Engineer: The target is the bacterial medium/long-chain acyl-CoA thioesterase YigI: MDFLSIARSALAQQPFSVHMGAEITHCSPQHTEIHMPMKDEYTQQYGTAHGGALSFLADTALAFAGAAALQSIVVTSEFKIHYLKPAVGHRLTARARAISHGQRQAVCQCDIYALKDGEEKMVATAIGTILPR

The starting antibody Fv is: VH: QVQLVQSGAEVKKPGSSVKVSCKASGGSFNIYFTHWVRQAPGQGLEYLGYIFPKYGDTNYNEKFKGRVTITADKSTSTAYMELSSLRSEDTAVYYCARFDLYSPDHTEYYWGQGTMVTVSS VL: DVVMTQSPLSLPVTLGQPASISCRSSQSIRMFLGITLLYWFQQRPGQSPRRLIYKVSNRESGVPDRFSGSGSGTDFTLKISRVEAEDVGVYYCMQNNQEHGTFGQGTKLEIK

This is the structural model for those sequences.
């Protein structure tokens, strides 16, 4: 079994992730990438992505990077997210990696980009702790 | 309950190709792996490959050296296995199967009825 | 490729007696997400295979508790505590953790 295929199957069986339209394109400890379309439901009253949508994407990307590093089913213990710029465009991309891991936990980082007019801009960055279950 | 229904038996000449269909009913199709397995007369089971229909991800047994192609039609919930450059040793019953890879608490497994492919001059 | 080797290939058993089938892999079956994807299938004459055991030791729904699976690493075992006439058929082990799935050669169980 290819690990990307396993990760894609796992994500596709999460009802909330399916609702958000999240799709994995890469999944390894060094490179985990998840795309999510920008939908009107994700915007706040000023037309930019709601911080909750960005937080969902960060949490999901951190968890899959951690799962790849730990080779285990995982849970997010905590993460901190910094909202850097208004997220506008038609697609959000999260890129995550494990910074450090051992048998008891992984520390992962995630950067989120918004794609508009063929150009990506970093709109958020996050770091968090992922635990094996 | 999921059912996997395969296309009917085929007789083929060496050098030709065969395409076997596998229609899933009674459940989701796109988010589950469809596996292909064959069994030559009097022989054991041999794995061919899989498809994950949502993304079209495939993985093939290297033994078939690019002769096998597995595809899926999401609109009809049907997977296909095509084997080209047929030889007499490709005579077998071809099965599709669904393996549940993820559910630690519940696993479902379904096997198609089989499709006999006979390769003869 | 991971080679799965079954022993014995032919297993004549007296009704009511235990049976044991061994499955050995050519390399340790790595775990994905804490899961070992090792299966046991039964194929009765003229039928499609059916799954008996998944994830090494879990019985499929409707499989009698006289069937049990065990093992780790490279060595796996299917046991039948008391063989019944309906148990006649061919038994296959299969792994699906590495590259692509692979089956053992099969063990033909017969009543002697």
């Amino acid at each position: 079994m290819d690990f990307l295929s396993i990760a894609r199957s796992a994500l596709a069986q999460q009802p909330f992730s399916v609702h958000m339209g999240a799709e994995i394109t890469h999944c390894s400890p060094q490179h985990t990438e998840i795309h999510m379309p920008m939908k009107d439901e994700y915007t706040q009253q000023y037309g930019t992505a709601h911080g909750g949508a960005l937080s969902f994407l960060a949490d999901t990307a951190l968890a899959f990077a951690g799962a790849a590093a730990l080779q285990s089913i995982v849970v997010t213990s905590e993460f901190k997210i910094h909202y850097l710029k208004p997220a506008v465009g038609h697609r959000l991309t999260a890129r995550a990696r494990a910074i450090s891991h051992g048998q008891r936990q992984a520390v992962c980082q995630c950067d989120i980009y918004a794609l508009k007019d063929g150009e990506e801009k970093m709109v958020a960055t996050a770091i968090g702790t992922i635990l094996p279950r | 309950q999921v059912q996997l229904v395969q296309s009917g038996a085929e007789v083929k000449k060496p050098g030709s190709s065969v395409k076997v269909s596998c229609k899933a009913s009674g459940g989701s199709f796109n988010i589950y792996f469809t596996h292909w397995v064959r069994q030559a007369p009097g022989q054991g089971l041999e794995y061919l490959g899989y498809i994950f229909p949502k993304y079209g991800d495939t993985n093939y047994n290297e033994k078939f050296k690019g002769r096998v192609t597995i595809t899926a039609d999401k609109s009809t919930s049907t997977a296909y296995m095509e084997l080209s450059s047929l030889r007499s040793e490709d005579t077998a019953v071809y099965y599709c199967a669904r393996f549940d890879l993820y559910s630690p608490d519940h696993t479902e497994y379904y096997w198609g009825q089989g499709t006999m492919v006979t390769v003869s001059s | 490729d991971v080679v799965m080797t079954q022993s014995p290939l032919s297993l004549p058993v007296t009704l009511g007696q235990p049976a044991s089938i061994s499955c050995r892999s050519s390399q340790s079956i790595r775990m994905f997400l804490g899961i070992t994807l090792l299966y046991w299938f039964q194929q009765r004459p003229g039928q499609s295979p059916r799954r008996l055991i998944y994830k090494v030791s879990n019985r499929e729904s409707g499989v009698p508790d006289r069937f049990s699976g065990s093992g780790s690493g490279t060595d796996f075992t299917l046991k039948i505590s008391r063989v019944e006439a309906e148990d006649v058929g061919v038994y296959y082990c299969m792994q699906n953790n590495q590259e692509h799935g692979t089956f053992g050669q099969g063990t033909k169980l017969e009543i002697k």

Analyst: Every structure and outcome here is computed, so verdicts describe predicted interface quality, with no measurement behind them.

Engineer: Numbering each chain sequentially, the first step combines VH Y55->R, VH Y102->T and VL F32->S. What happens?

Analyst: VH Y55 lies against target R8 and E23. VH Y102 touches target I6, S9 and A10 and hydrogen-bonds to the I6 backbone, while VL F32 meets target F3 and I6. The predicted effect is strongly negative, with no reliable pose. Losing three aromatic rings probably strips away too much packing, but their roles cannot be separated.

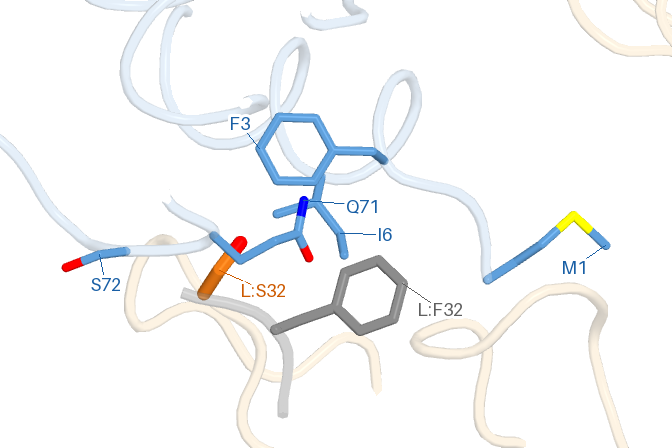
VL F32->S near target F3 and I6, with the old side chain gray, the new one orange and target residues blue. Dashes in these pictures mark polar contacts in a single prediction; a bond that most other predictions lack is treated as absent in the text.

Engineer: What about VH Y55->E, VL L33->A and VL H100->V on the starting design?

Analyst: Besides VH Y55 on target R8 and E23, this involves VL L33, which touches target S72, and VL H100, which grazes target M1. Again the prediction is sharply negative, and the binder cannot be placed with confidence. Lost packing is a plausible cause, though no single replacement can be blamed.

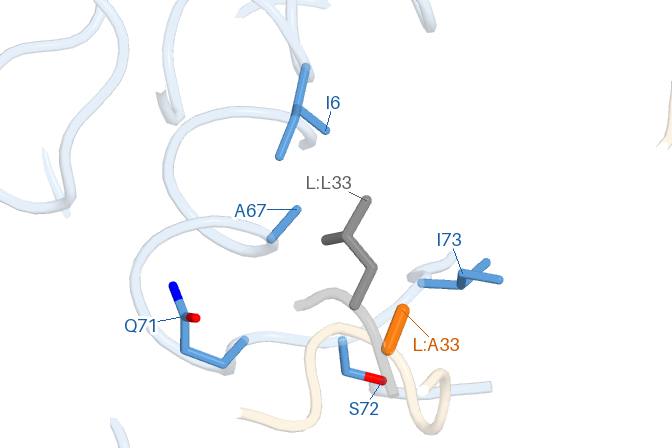
VL L33->A, laid onto the earlier design's pose, near target Q71, S72 and I73.

Engineer: And VH F33->M, VH Y50->D and VH L101->M?

Analyst: All three original residues touch target M1. VH F33 also covers target S5 and S9, and VH Y50 hydrogen-bonds to target S5 and the D2 backbone. The predicted effect is large and negative, and no dependable pose emerges. Flexible methionines and a short, charged aspartate may cradle the target's N-terminus poorly.

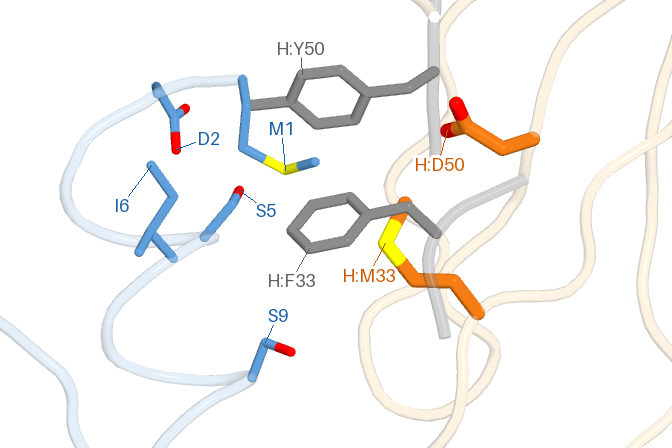
VH F33->M and VH Y50->D near target M1, D2, S5 and S9.

Engineer: How do VH F33->W, VH Y102->W and VL Q98->G fare?

Analyst: VH F33 rests on target M1, S5 and S9, VH Y102 on target I6, S9 and A10, and VL Q98 only brushes target M1. The prediction is negative, so the starting design remains the current lead.

VH W33 keeps target M1 and S9 but loses S5. VH W102 touches target A10 and hydrogen-bonds to S9 but leaves I6, and VL G98 stays marginal. VH I31 gains contact with target Q13, yet VH Y50 loses its hydrogen bonds and VH Y55 leaves target E23. The larger rings may shift the binder along the helix.

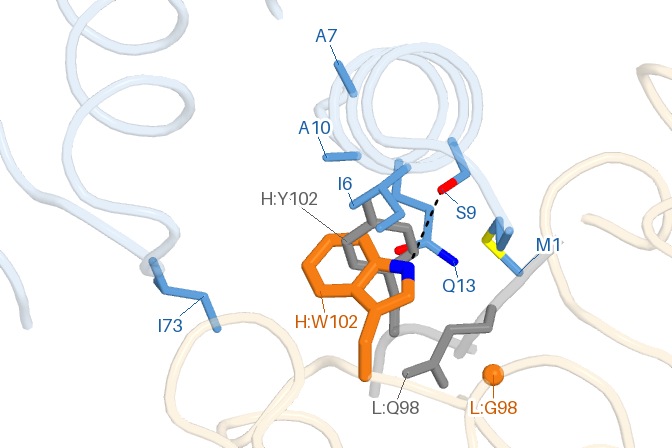
VH Y102->W and VL Q98->G with target M1, I6, S9, A10 and Q13.

Engineer: What comes of VH Y102->F, VL L33->F and VL E99->N?

Analyst: VH Y102 has its helix packing and its bond to the target I6 backbone, VL L33 touches only target S72, and VL E99 hardly reaches target M1. The predicted effect is positive, and all three replacements enter the current lead.

VL F33 nestles among target F3, I6, A7, F64 and A67, with a backbone hydrogen bond to I73. VH F102 gives up the hydrogen bond but keeps the packing and adds target Q13. The backbones of VL N99 and N97 bond to that of target M1. Filling the hydrophobic patch with a ring is an attractive explanation, although this step does not isolate it.

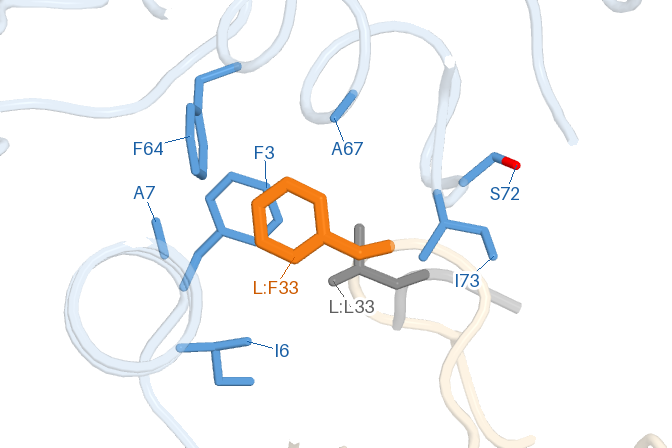
VL L33->F among target F3, I6, A7, F64, A67 and I73.

Engineer: From that lead, what do VH Y50->M, VH S103->Q and VL N97->V do?

Analyst: VH Y50 touches target M1 and S5 and bonds to D2 and S5. VH S103 skims target Q13, and VL N97 has its backbone bond to target M1. The effect is predicted to be negative. VH M50 retains only the packing on target M1, VH Q103 stays peripheral, and both VL V97 and VL N96 lack the earlier backbone bonds. The polar network around the target's N-terminus seems to loosen.

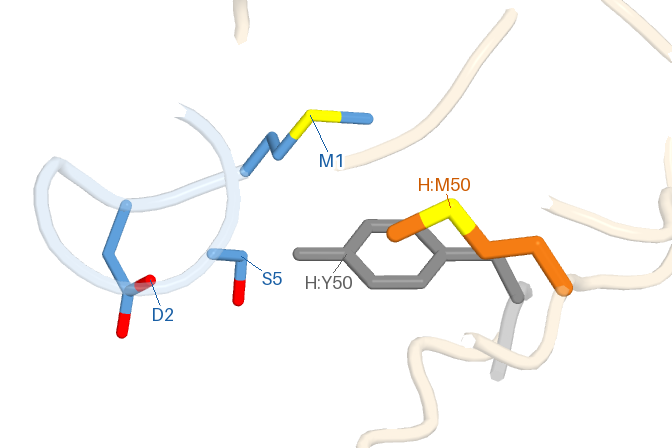
VH Y50->M beside target M1, D2 and S5.

Engineer: What about VH Y55->D alone?

Analyst: The tyrosine lies against target R8 and E23. Replacing it has a strongly negative predicted effect, leaving no trustworthy pose. Aspartate might seem a partner for target R8, but designs with arginine, glutamate or aspartate here all fare badly. That suggests the ring's packing matters more than either charge.

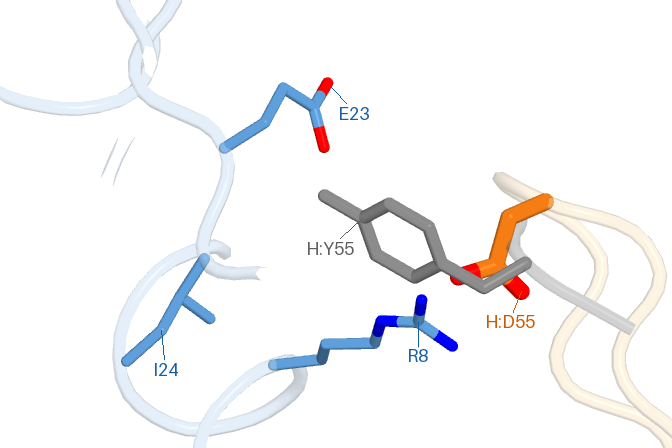
VH Y55->D near target R8, E23 and I24.

Engineer: And VH D57->Q?

Analyst: VH D57 forms a salt bridge with target R8. The prediction turns heavily negative. Glutamine touches and hydrogen-bonds to target S5 and R8, but the bonds from VH Y50 to target D2 and from VL N97 to target M1 disappear. Neutral hydrogen bonds apparently cannot stand in for the charge pair.

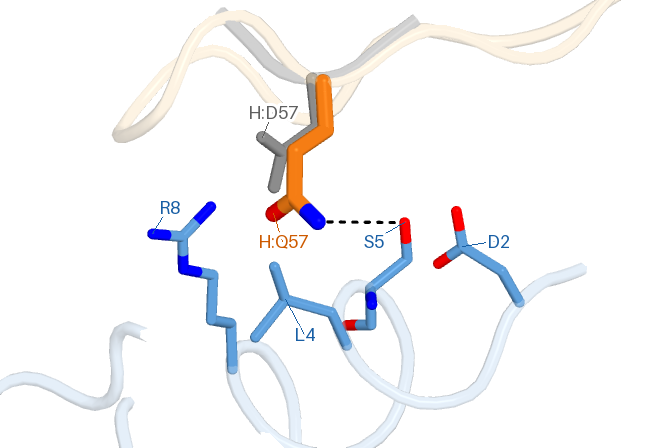
VH D57->Q near target D2, S5 and R8.

Engineer: How does the step with VH F33->Y, VL F33->Y and VL G34->L turn out?

Analyst: VH F33 covers target M1, S5 and S9, VL F33 occupies the hydrophobic patch, and VL G34 shares a backbone bond with target Q71. A large negative effect is predicted, without a credible pose. Burying hydroxyls may be costly, or leucine may disturb a turn that glycine allows, but there are no contacts to decide between these ideas.

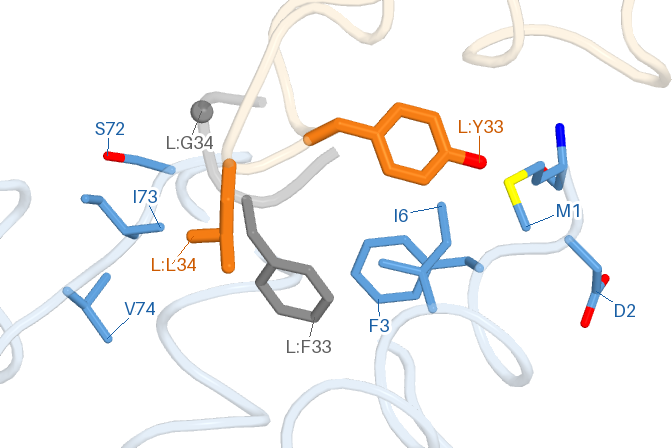
VL F33->Y and VL G34->L, laid onto the earlier design's pose, near target F3, I6, S72 and I73.

Engineer: What does VL N96->K do?

Analyst: VL N96 sits against target M1, and their backbones share a hydrogen bond. The predicted effect is strongly negative, and the binder's placement becomes uncertain. A longer, charged side chain probably fits poorly beside the methionine.

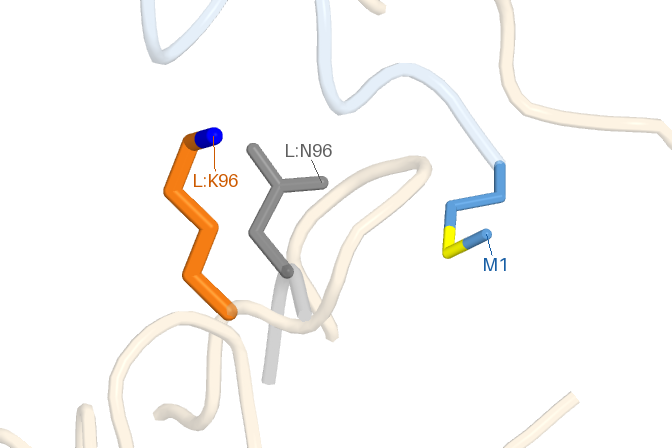
VL N96->K beside target M1.

Engineer: And VH I31->L, VH D57->N and VL N96->I together?

Analyst: VH I31 touches target A12, VH D57 pairs with target R8, and VL N96 holds target M1. This too comes out very negative in the prediction, with no reliable pose. Removing the charge at VH 57 and altering VL 96 both echo earlier setbacks, so VH L31 cannot be judged separately.

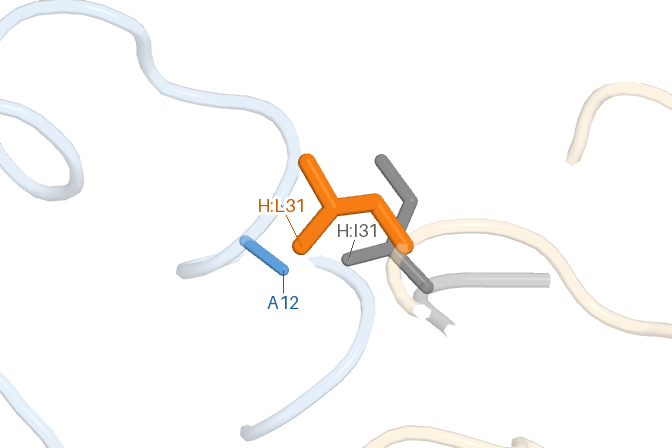
VH I31->L beside target A12.

Engineer: What about VL H100->P?

Analyst: In the current lead, this histidine makes no lasting contact with the target. The predicted effect is positive, and the proline is carried forward. It makes no lasting contact either, but VH Y50 gains a hydrogen bond to target D2. VL N99 now packs against target M1 and bonds to its backbone through the side chain instead of the main chain. Proline restricts backbone motion, so it may shape the loop to present its neighbors better.

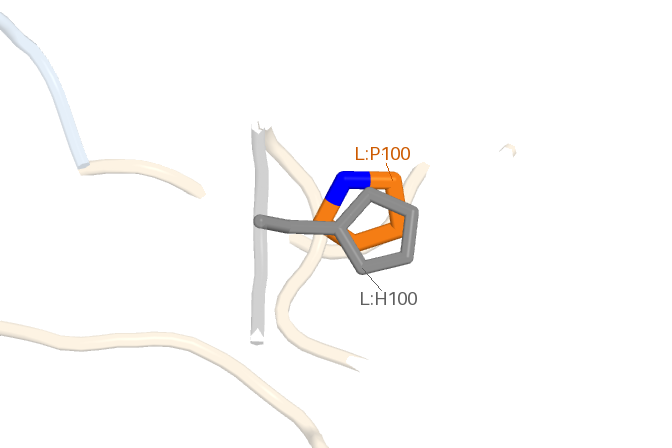
VL H100->P, with no target residue close enough to be drawn.

Engineer: How do VH N59->T, VH F102->T and VL N96->R compare with that lead?

Analyst: VH N59 grazes target D2, VH F102 rests on target I6 and A10, and VL N96 still holds target M1. The prediction is steeply negative and yields no convincing pose. Threonine at VH 102 and a long cation at VL 96 both appear in earlier unfavorable steps, and either could be responsible.

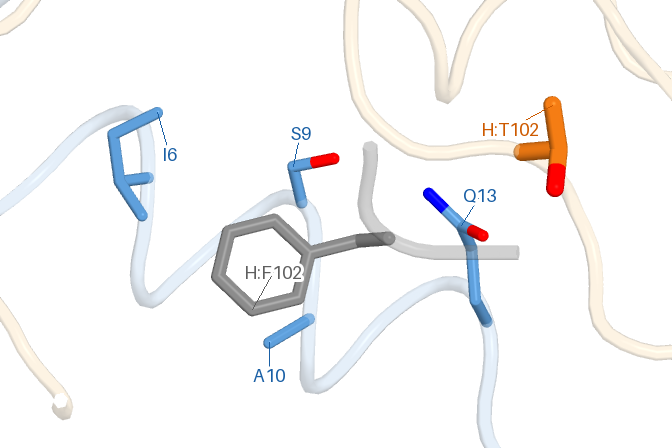
VH F102->T, laid onto the earlier design's pose, near target I6, S9, A10 and Q13.

Engineer: And VH K54->V?

Analyst: The lysine only just reaches target A12. Its replacement has a negative predicted effect. Valine makes no consistent contact, VH H35 leaves target M1, and VH Y50 trades its bonds with target D2 for one with S5. The local contacts do not explain this, though a shift of the loop might.

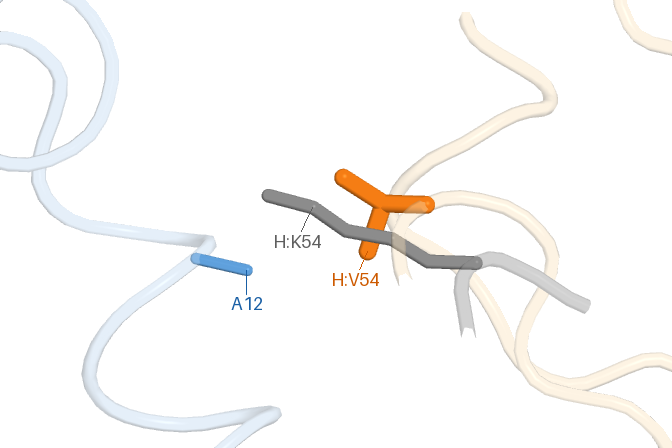
VH K54->V near target A12.

Engineer: Which design is best overall?

Analyst: The one carrying VH Y102->F, VL L33->F, VL E99->N and VL H100->P. Relative to the start, the predicted effect is strongly positive, although confidence in the modelled interface is only moderate. Its sequence is: VH: QVQLVQSGAEVKKPGSSVKVSCKASGGSFNIYFTHWVRQAPGQGLEYLGYIFPKYGDTNYNEKFKGRVTITADKSTSTAYMELSSLRSEDTAVYYCARFDLFSPDHTEYYWGQGTMVTVSS VL: DVVMTQSPLSLPVTLGQPASISCRSSQSIRMFFGITLLYWFQQRPGQSPRRLIYKVSNRESGVPDRFSGSGSGTDFTLKISRVEAEDVGVYYCMQNNQNPGTFGQGTKLEIK

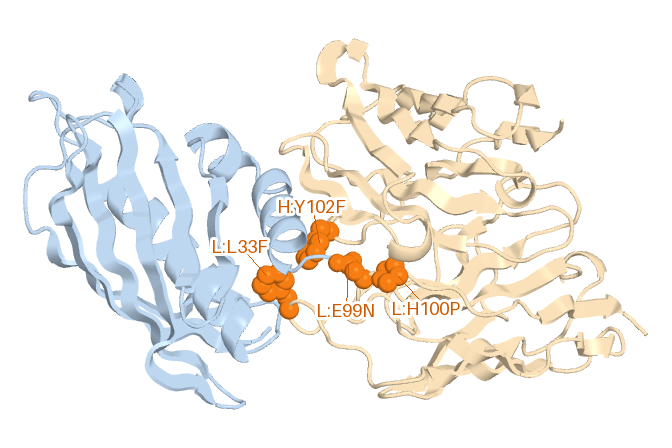
The whole final complex, with the target pale blue, the binder pale orange and side chains that differ from the start as orange spheres.

Engineer: So what does this target want from a binder?

Analyst: The predictions favor aromatic rings along the target's N-terminal helix: phenylalanines at VH 33, 52 and 102 and VL 32, plus one at VL 33 reaching the patch around target F3, I6, A7 and A67. At target R8, they favor tyrosine at VH 55 for packing and aspartate at VH 57 for the salt bridge, each supported by a single replacement.

Around target M1 and D2, they favor hydrogen bonds from VH Y50 and VL N96, N97 and N99, with proline at VL 100 probably supporting the loop. They also favor keeping VH K54 and, less certainly, VL G34.

They disfavor removing the VH 55 ring, neutralizing VH 57 or putting a long, charged residue at VL 96. On the weaker evidence of combined steps, they also disfavor swapping interface rings for small polar residues or tryptophan, and adding hydroxyls at position 33 of both chains.